The target is the ADP-ribose pyrophosphatase YjhB, a NUDIX family enzyme from Thermosporothrix.

Target sequence: MISFDHGKTRFHCRVGGVALHNGRVLLNRFEDADFWFLPGGRAEFDETSHESLIREMREELNEQASIERLLWIAENFFQDGERTFQELGLYFLISFPSSSSVYQQEAFLGYEKDVHLIYRWFPLDQVPALNLKPDFLRKTLLELPEAPVHLIVRD

Starting minibinder sequence: GSEEREERLLEEFAEFAEENPEAAEAFLKLLEAYENGEEIEITFDADDEDQLFYLVHAYYALRRLFPDFPNEYGMGMDRDDDGRAVVRLRRRQ

Structure prediction before any mutation:
Amino acid sequence: MISFDHGKTRFHCRVGGVALHNGRVLLNRFEDADFWFLPGGRAEFDETSHESLIREMREELNEQASIERLLWIAENFFQDGERTFQELGLYFLISFPSSSSVYQQEAFLGYEKDVHLIYRWFPLDQVPALNLKPDFLRKTLLELPEAPVHLIVRD
Amino acid sequence: GSEEREERLLEEFAEFAEENPEAAEAFLKLLEAYENGEEIEITFDADDEDQLFYLVHAYYALRRLFPDFPNEYGMGMDRDDDGRAVVRLRRRQ
Repeated sequence: MISFDHGKTRFHCRVGGVALHNGRVLLNRFEDADFWFLPGGRAEFDETSHESLIREMREELNEQASIERLLWIAENFFQDGERTFQELGLYFLISFPSSSSVYQQEAFLGYEKDVHLIYRWFPLDQVPALNLKPDFLRKTLLELPEAPVHLIVRD
Repeated sequence: GSEEREERLLEEFAEFAEENPEAAEAFLKLLEAYENGEEIEITFDADDEDQLFYLVHAYYALRRLFPDFPNEYGMGMDRDDDGRAVVRLRRRQ
């Protein structure tokens, strides 16, 4: 994974996928967490961001994701306790095969038995009220950009 | 670790089942369907939080009882036309 420390700052490179279906967006949450986030994971060395996201969707959902387009490149700067985080996020519009069972259920558990993720479809009009990370998604998921947007987010 | 977490989840599920007999009965249907190699949808009255709680905890109960379960099945949830909770067992491809 592309993650390292410099002093009290940790850098991450993350990929995330936005899947839309019937006015709903797919989010996930660890079973014991109180916040939702986009499906995805950390980018790996020697992978493109597309390859990383496709690999994550196969591992987590046993699904072959299609990358439709880049939505956001986000620089996210936040603090958690004594540690500062600098995250570079690449976020893509994605889809799954039309026959996939992911579209047939409101919520489901991830495919990886050692990964404790819950996946759920949320109506877009409920997104602003969700505890959703990163925070910018609460507004931007309601209307996706037509061309890639560079975002800089500070807490 | 994860064994302590699973035990806590199982205790929580037992308490939920005592308070929700319909959900407990539905779990027996999940057990029977798994043992017969079948897919099933079960229904019961639950709000969104209890339904999600059930989904997670029933999964861990089945996984504890049947180590091969996660390799053979996935679980999901929905709501029927009457607003009742639906929980599904689906075979993995």

Every structure and binding outcome here is a computational prediction, and none was measured in an experiment.

## Round 1: Gly76 and Met77

Let's talk about swapping glycine 76 to isoleucine and methionine 77 to tryptophan, both in the binder's second strand. The pair was predicted to hurt binding. Neither this variant nor the starting design could be placed reliably on the target, so contacts offered no explanation. The starting design remained the baseline, the best design so far.

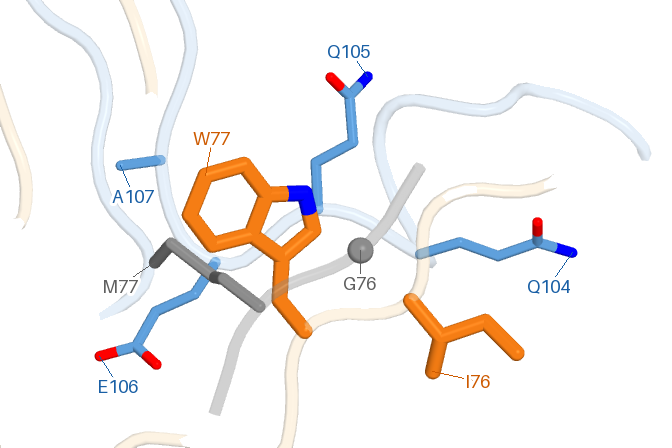
Glycine 76 to isoleucine and methionine 77 to tryptophan, with the old binder laid onto the new pose, showing old side chains in gray, new ones in orange and target Gln104 through Ala107 in blue. The close-ups each come from a single predicted structure, whose polar contacts are dashed; the description keeps to bonds found in a majority of the models.

## Round 2: Met75

When methionine 75 to leucine was introduced into the same strand, predicted binding held about steady. The swap traded one hydrophobic side chain for another and left the pose uncertain. Met75 stayed.

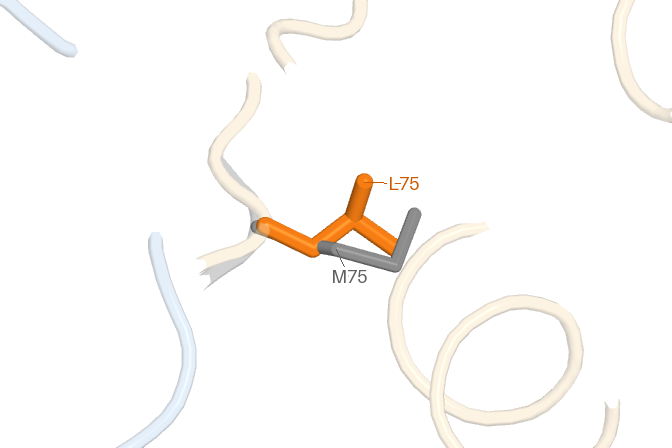
Methionine 75 to leucine, with no target residue close enough to draw.

## Round 3: Arg5 and Leu55

This variant combined arginine 5 to tyrosine, in the binder's first helix, with leucine 55 to lysine, in its third. Its predicted affinity decreased. With the binding arrangement still unresolved, the loss could not be traced to either swap, and both were dropped.

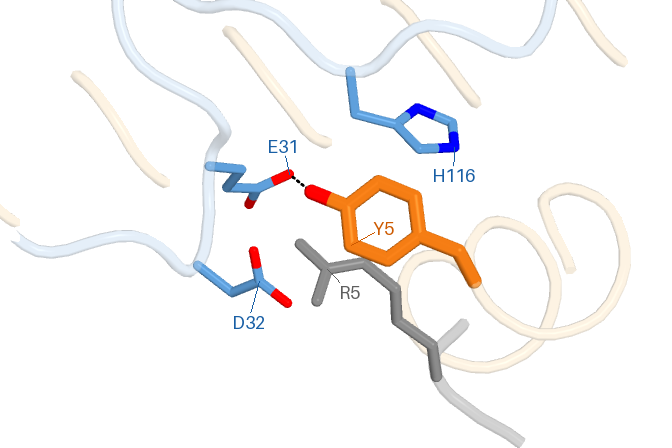
Arginine 5 to tyrosine, with target Glu31, Asp32 and His116.

## Round 4: Met75

With methionine 75 to arginine, the binder was expected to bind less tightly. Since leucine had been tolerated, the position may have been ill suited to a charge, though there was no dependable pose to check this against. The baseline was unchanged.

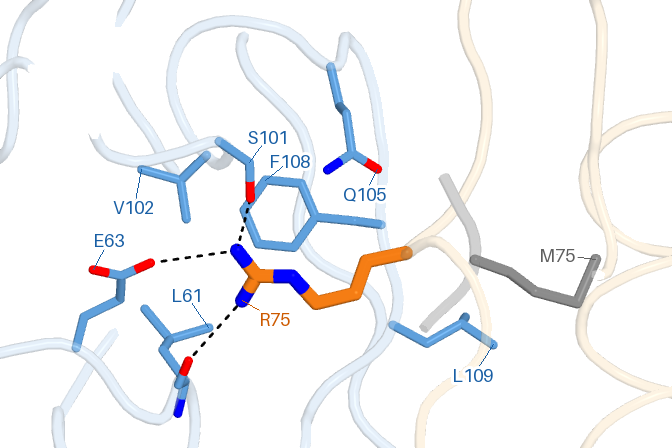
Methionine 75 to arginine, with target residues including Gln105, Phe108 and Leu109.

## Round 5: Val56

As a result of swapping valine 56 to alanine in the third helix, predicted affinity increased. The binder now settled into a credible pose, with Ala56 just grazing the target's Leu109. So light a touch suggested that the benefit came from making room: a lone methyl group may have let the helix sit closer than branched valine could. This became the baseline.

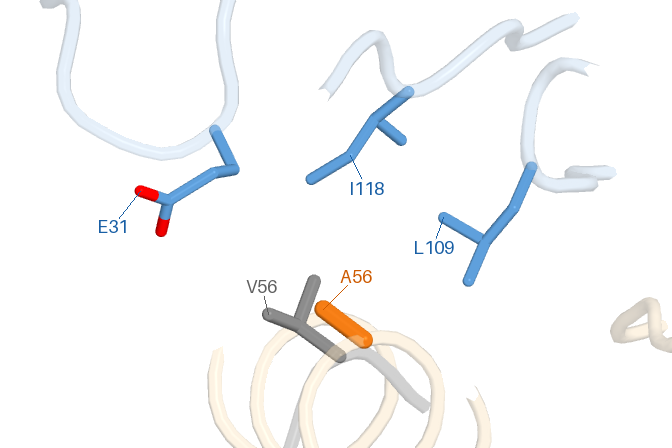
Valine 56 to alanine, with target Glu31, Leu109 and Ile118.

## Round 6: Tyr59

Relative to the new baseline, tyrosine 59 to arginine seemed to strongly disfavor complex formation in the model. From the third helix, Tyr59 had rested against the target's Leu109 and hydrogen-bonded to the backbone of Gly110. With arginine, the pose became uncertain. A flexible, charged side chain was probably a poor substitute for an aromatic ring beside that leucine, and Tyr59 was kept.

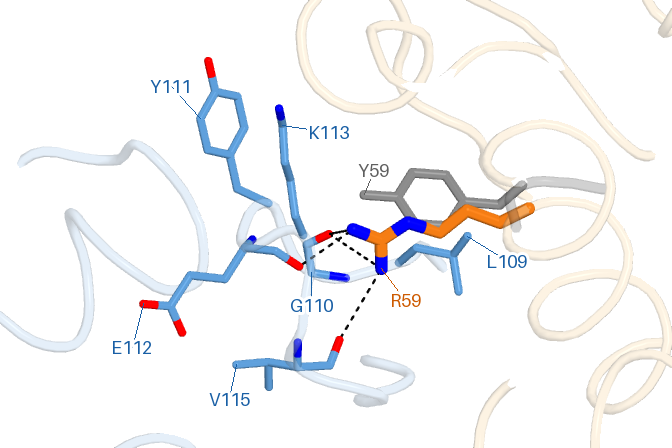
Tyrosine 59 to arginine, with target residues including Leu109, Gly110 and Tyr111.

## Round 7: Glu49

Next came glutamate 49 to lysine, also in the third helix. It hurt predicted binding. Glu49 had formed a salt bridge with the target's Arg29, whereas lysine found no lasting partner. The binder's Leu52 gained contacts with target Trp36 and Arg120, but these apparently could not make up for reversing the charge near an arginine. The swap was discarded.

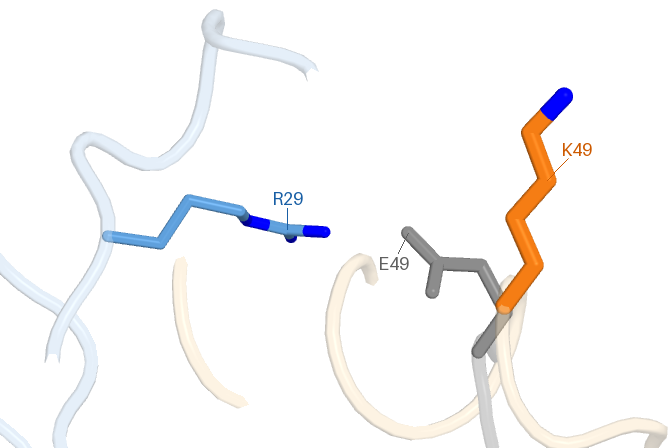
Glutamate 49 to lysine, with target Arg29.

## Round 8: Arg79 and Arg92

When arginine 79 to lysine and arginine 92 to phenylalanine were introduced together, predicted binding declined sharply. Arg79, in the second strand, had leaned on the target's Glu106 and formed a salt bridge with it, despite the like charge of target Arg120 nearby. Arg92, in a loop, had lain against target Tyr111. The variant had no reliable placement, and either swap could have been responsible. Both arginines stayed.

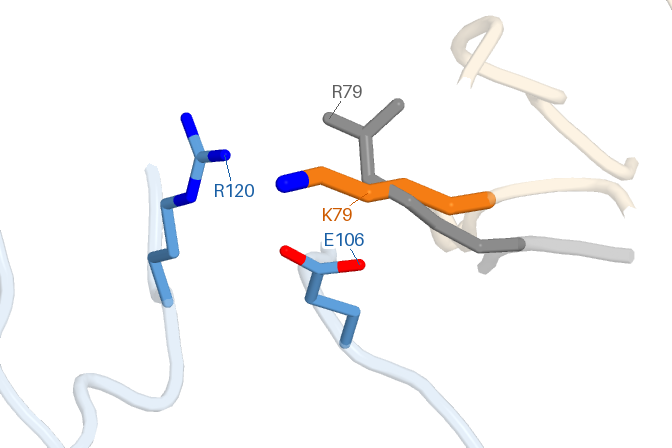
Arginine 79 to lysine, with target Glu106 and Arg120.

## Round 9: Asp78

The aspartate 78 to serine variant's predicted affinity fell steeply. Asp78, in the second strand, had sat near the target's Glu106, so removing its negative charge might have been expected to ease repulsion. Instead, the model lost its well-defined pose. The contacts did not explain this, and Asp78 was retained.

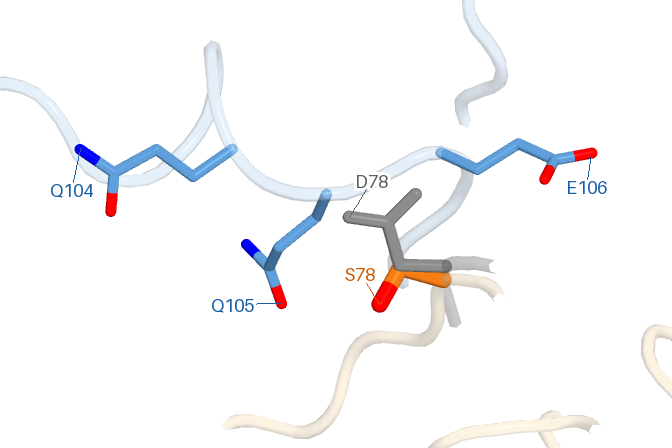
Aspartate 78 to serine, with target Gln104, Gln105 and Glu106.

## Round 10: Arg79

With arginine 79 to glycine, the binder was expected to bind far less tightly. Glycine had no side chain to supply the packing or salt bridge with target Glu106, and the complex became poorly defined. That lost contact was a plausible cause, although glycine can also loosen a strand. Arg79 remained.

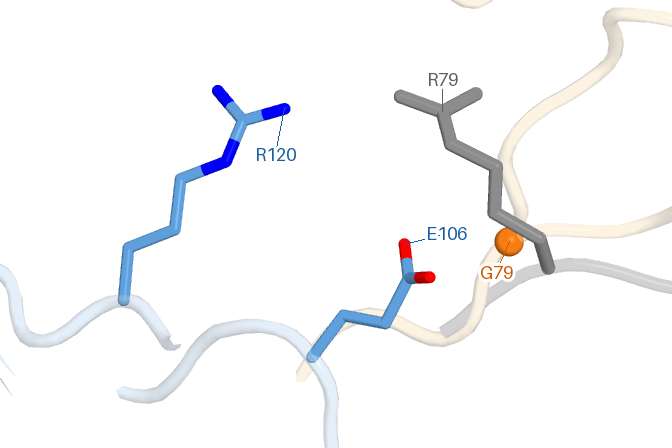
Arginine 79 to glycine, with target Glu106 and Arg120.

## Round 11: Gly76

As a result of glycine 76 to isoleucine, this time on its own, predicted affinity dropped a long way. The backbone of Gly76 had hydrogen-bonded to the target's Gln105, while the isoleucine variant could not be positioned with confidence. A bulky side chain may have obstructed the strand's close approach, which would also fit round 1. Glycine stayed.

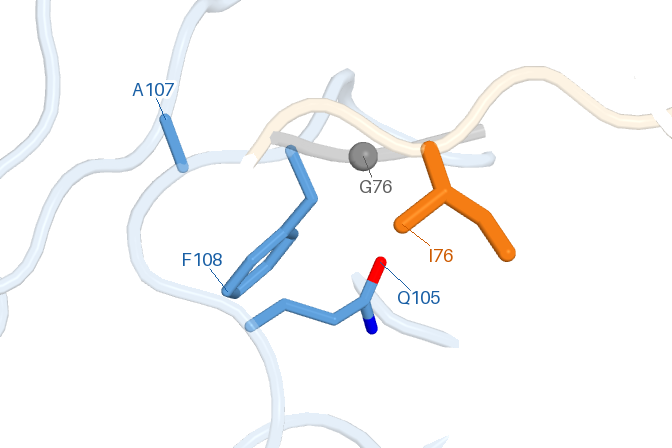
Glycine 76 to isoleucine, with target Gln105, Ala107 and Phe108.

## Round 12: His57 and Pro70

Relative to the baseline, histidine 57 to arginine together with proline 70 to histidine seemed to strongly favor complex formation in the model. In the third helix, His57 had made no consistent target contact, but the longer, positively charged Arg57 formed a salt bridge with Glu31. In a binder loop, Pro70 had only brushed target Tyr111, whereas His70 hydrogen-bonded to that residue's backbone and nestled against both Tyr111 and Lys113.

The binder's Phe53 also gained packing with target Arg29 and Ile118. Each swap offered a plausible benefit, but neither was tested alone, so the credit could not be divided. Both entered the baseline.

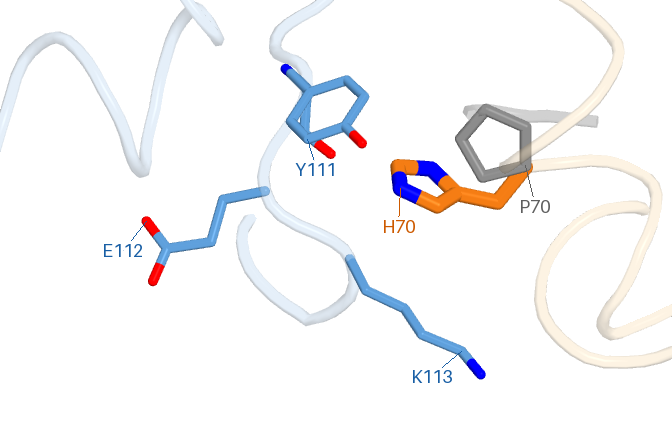
Proline 70 to histidine, with target Tyr111, Glu112 and Lys113.

## Round 13: Tyr60

Now consider tyrosine 60 to asparagine, in the third helix. It made little difference to predicted binding. Tyr60 had pressed against the target's Leu109 and His116 and hydrogen-bonded to the backbone of Leu117. Asn60 kept only the His116 contact but added a hydrogen bond to Glu31, which may have offset the losses. With no clear gain, the baseline kept tyrosine.

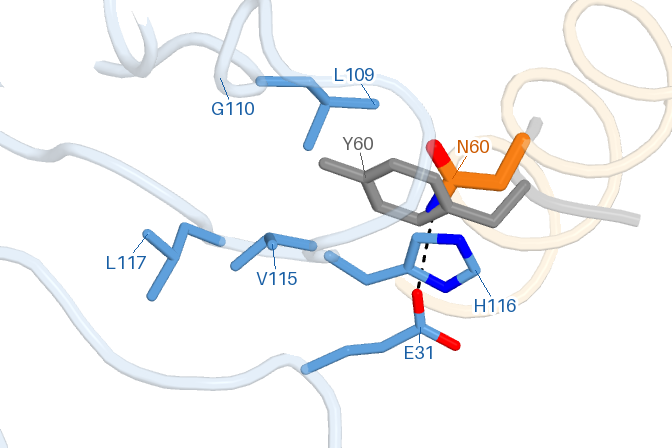
Tyrosine 60 to asparagine, with target residues including Glu31, Leu109, His116 and Leu117.

## Round 14: Glu49 and Arg92

When glutamate 49 to serine and arginine 92 to lysine were introduced, predicted binding declined severely. In this baseline, Glu49 had formed a salt bridge with target Arg120, and Arg92 still lay against Tyr111. The variant had no trustworthy pose. Losing the acid would fit round 7, but the Arg92 swap could also have contributed. Neither was kept.

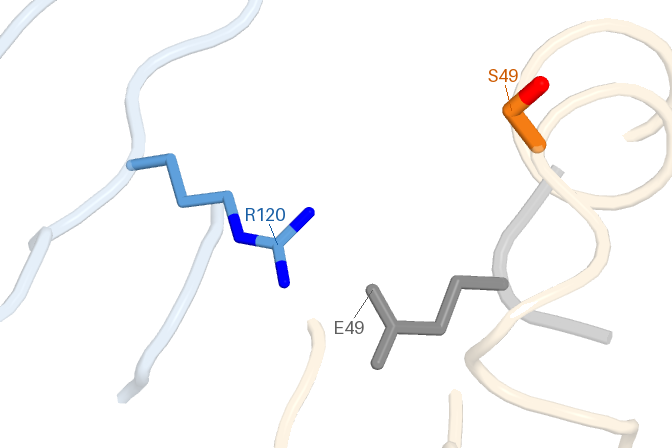
Glutamate 49 to serine, with target Arg120 and the variant laid onto the earlier design's pose.

## Round 15: Met75

The methionine 75 to alanine variant's predicted affinity increased. Like Met75, Ala75 touched the target's Leu109 and made a backbone-to-backbone hydrogen bond with it, so the long side chain was dispensable for both.

The contacts changed elsewhere. The binder's Glu49 regained its salt bridge with target Arg29, and Leu52 settled against target Ala107 and Ile118, while Phe53 lost its hold on Arg29 and Ile118. A smaller residue may have let the binder reseat itself, something the bulkier leucine and arginine, tried on the starting design, would not have offered. Ala75 joined the baseline.

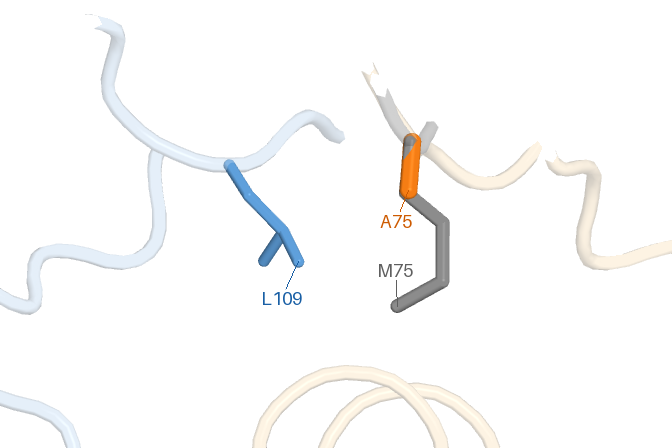
Methionine 75 to alanine, with target Leu109.

## Round 16: Arg63

With arginine 63 to methionine, the binder was expected to bind less tightly. From the third helix, Arg63 had hydrogen-bonded to the backbone of target Gly110, Glu112 and Lys113. Methionine preserved the packing against Lys113 but could not donate those bonds, a likely reason for the decline.

Elsewhere, the binder's Phe53 returned to target Arg29 and Ile118, and Arg79 gained packing with Glu106. However, Glu49 lost its salt bridge to Arg29, and Arg57 let go of Glu31. Arg63 was retained.

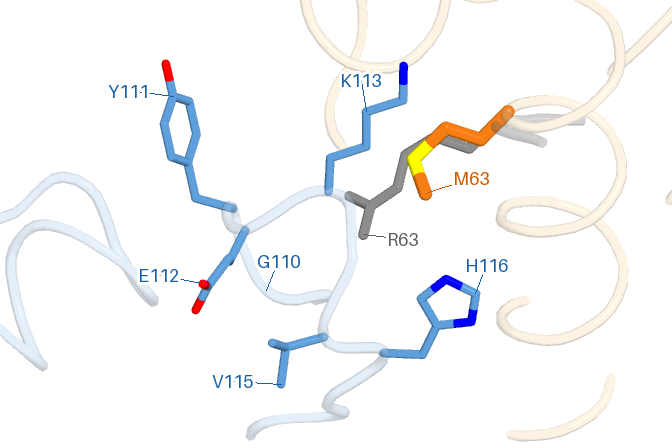
Arginine 63 to methionine, with the target loop from Gly110 to Lys113, plus Val115 and His116.

## The final design

The best design came from round 15 and carried valine 56 to alanine, histidine 57 to arginine, proline 70 to histidine and methionine 75 to alanine. It had a confidently modelled interface and was predicted to bind far better than the start.

Final sequence: GSEEREERLLEEFAEFAEENPEAAEAFLKLLEAYENGEEIEITFDADDEDQLFYLARAYYALRRLFPDFHNEYGAGMDRDDDGRAVVRLRRRQ

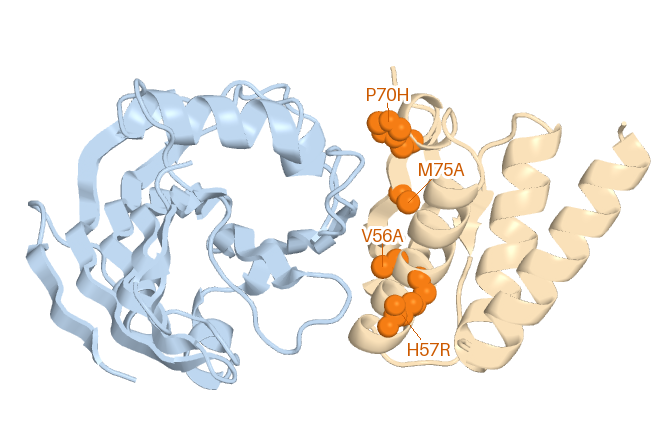
The whole final complex, with the target in pale blue, the binder in pale orange and side chains that differ from the start as orange spheres.

## What this target wants

The predictions favored a close fit around the target's Leu109 and Ile118, supplied by the binder's Leu52, Ala56, Tyr59 and Tyr60. Small alanine suited position 56 and an aromatic ring suited 59, while 60 also tolerated asparagine. Alongside the helix, the binder's Ala75 and Met77 paired backbone to backbone with the target strand spanning Glu106 to Leu109. Small residues were favored at 75 and 76.

Around that center, the predictions favored complementary charges: an acid at binder position 49 for target Arg29 and Arg120, and arginine at 79 for Glu106. Arg57 met target Glu31 and Asp32, though its benefit was seen only together with His70. At the target's Gly110 to Lys113 loop, the binder's Arg63 supplied hydrogen bonds to the backbone, with His70 and Arg92 packing nearby.

The models argued against bulk at binder position 76, positive charge at 49, 59 or 75, removing the side chain at 79, and giving up the hydrogen-bond donors at 63. They also favored keeping Asp78, even though its charge looked awkward beside the target's Glu106.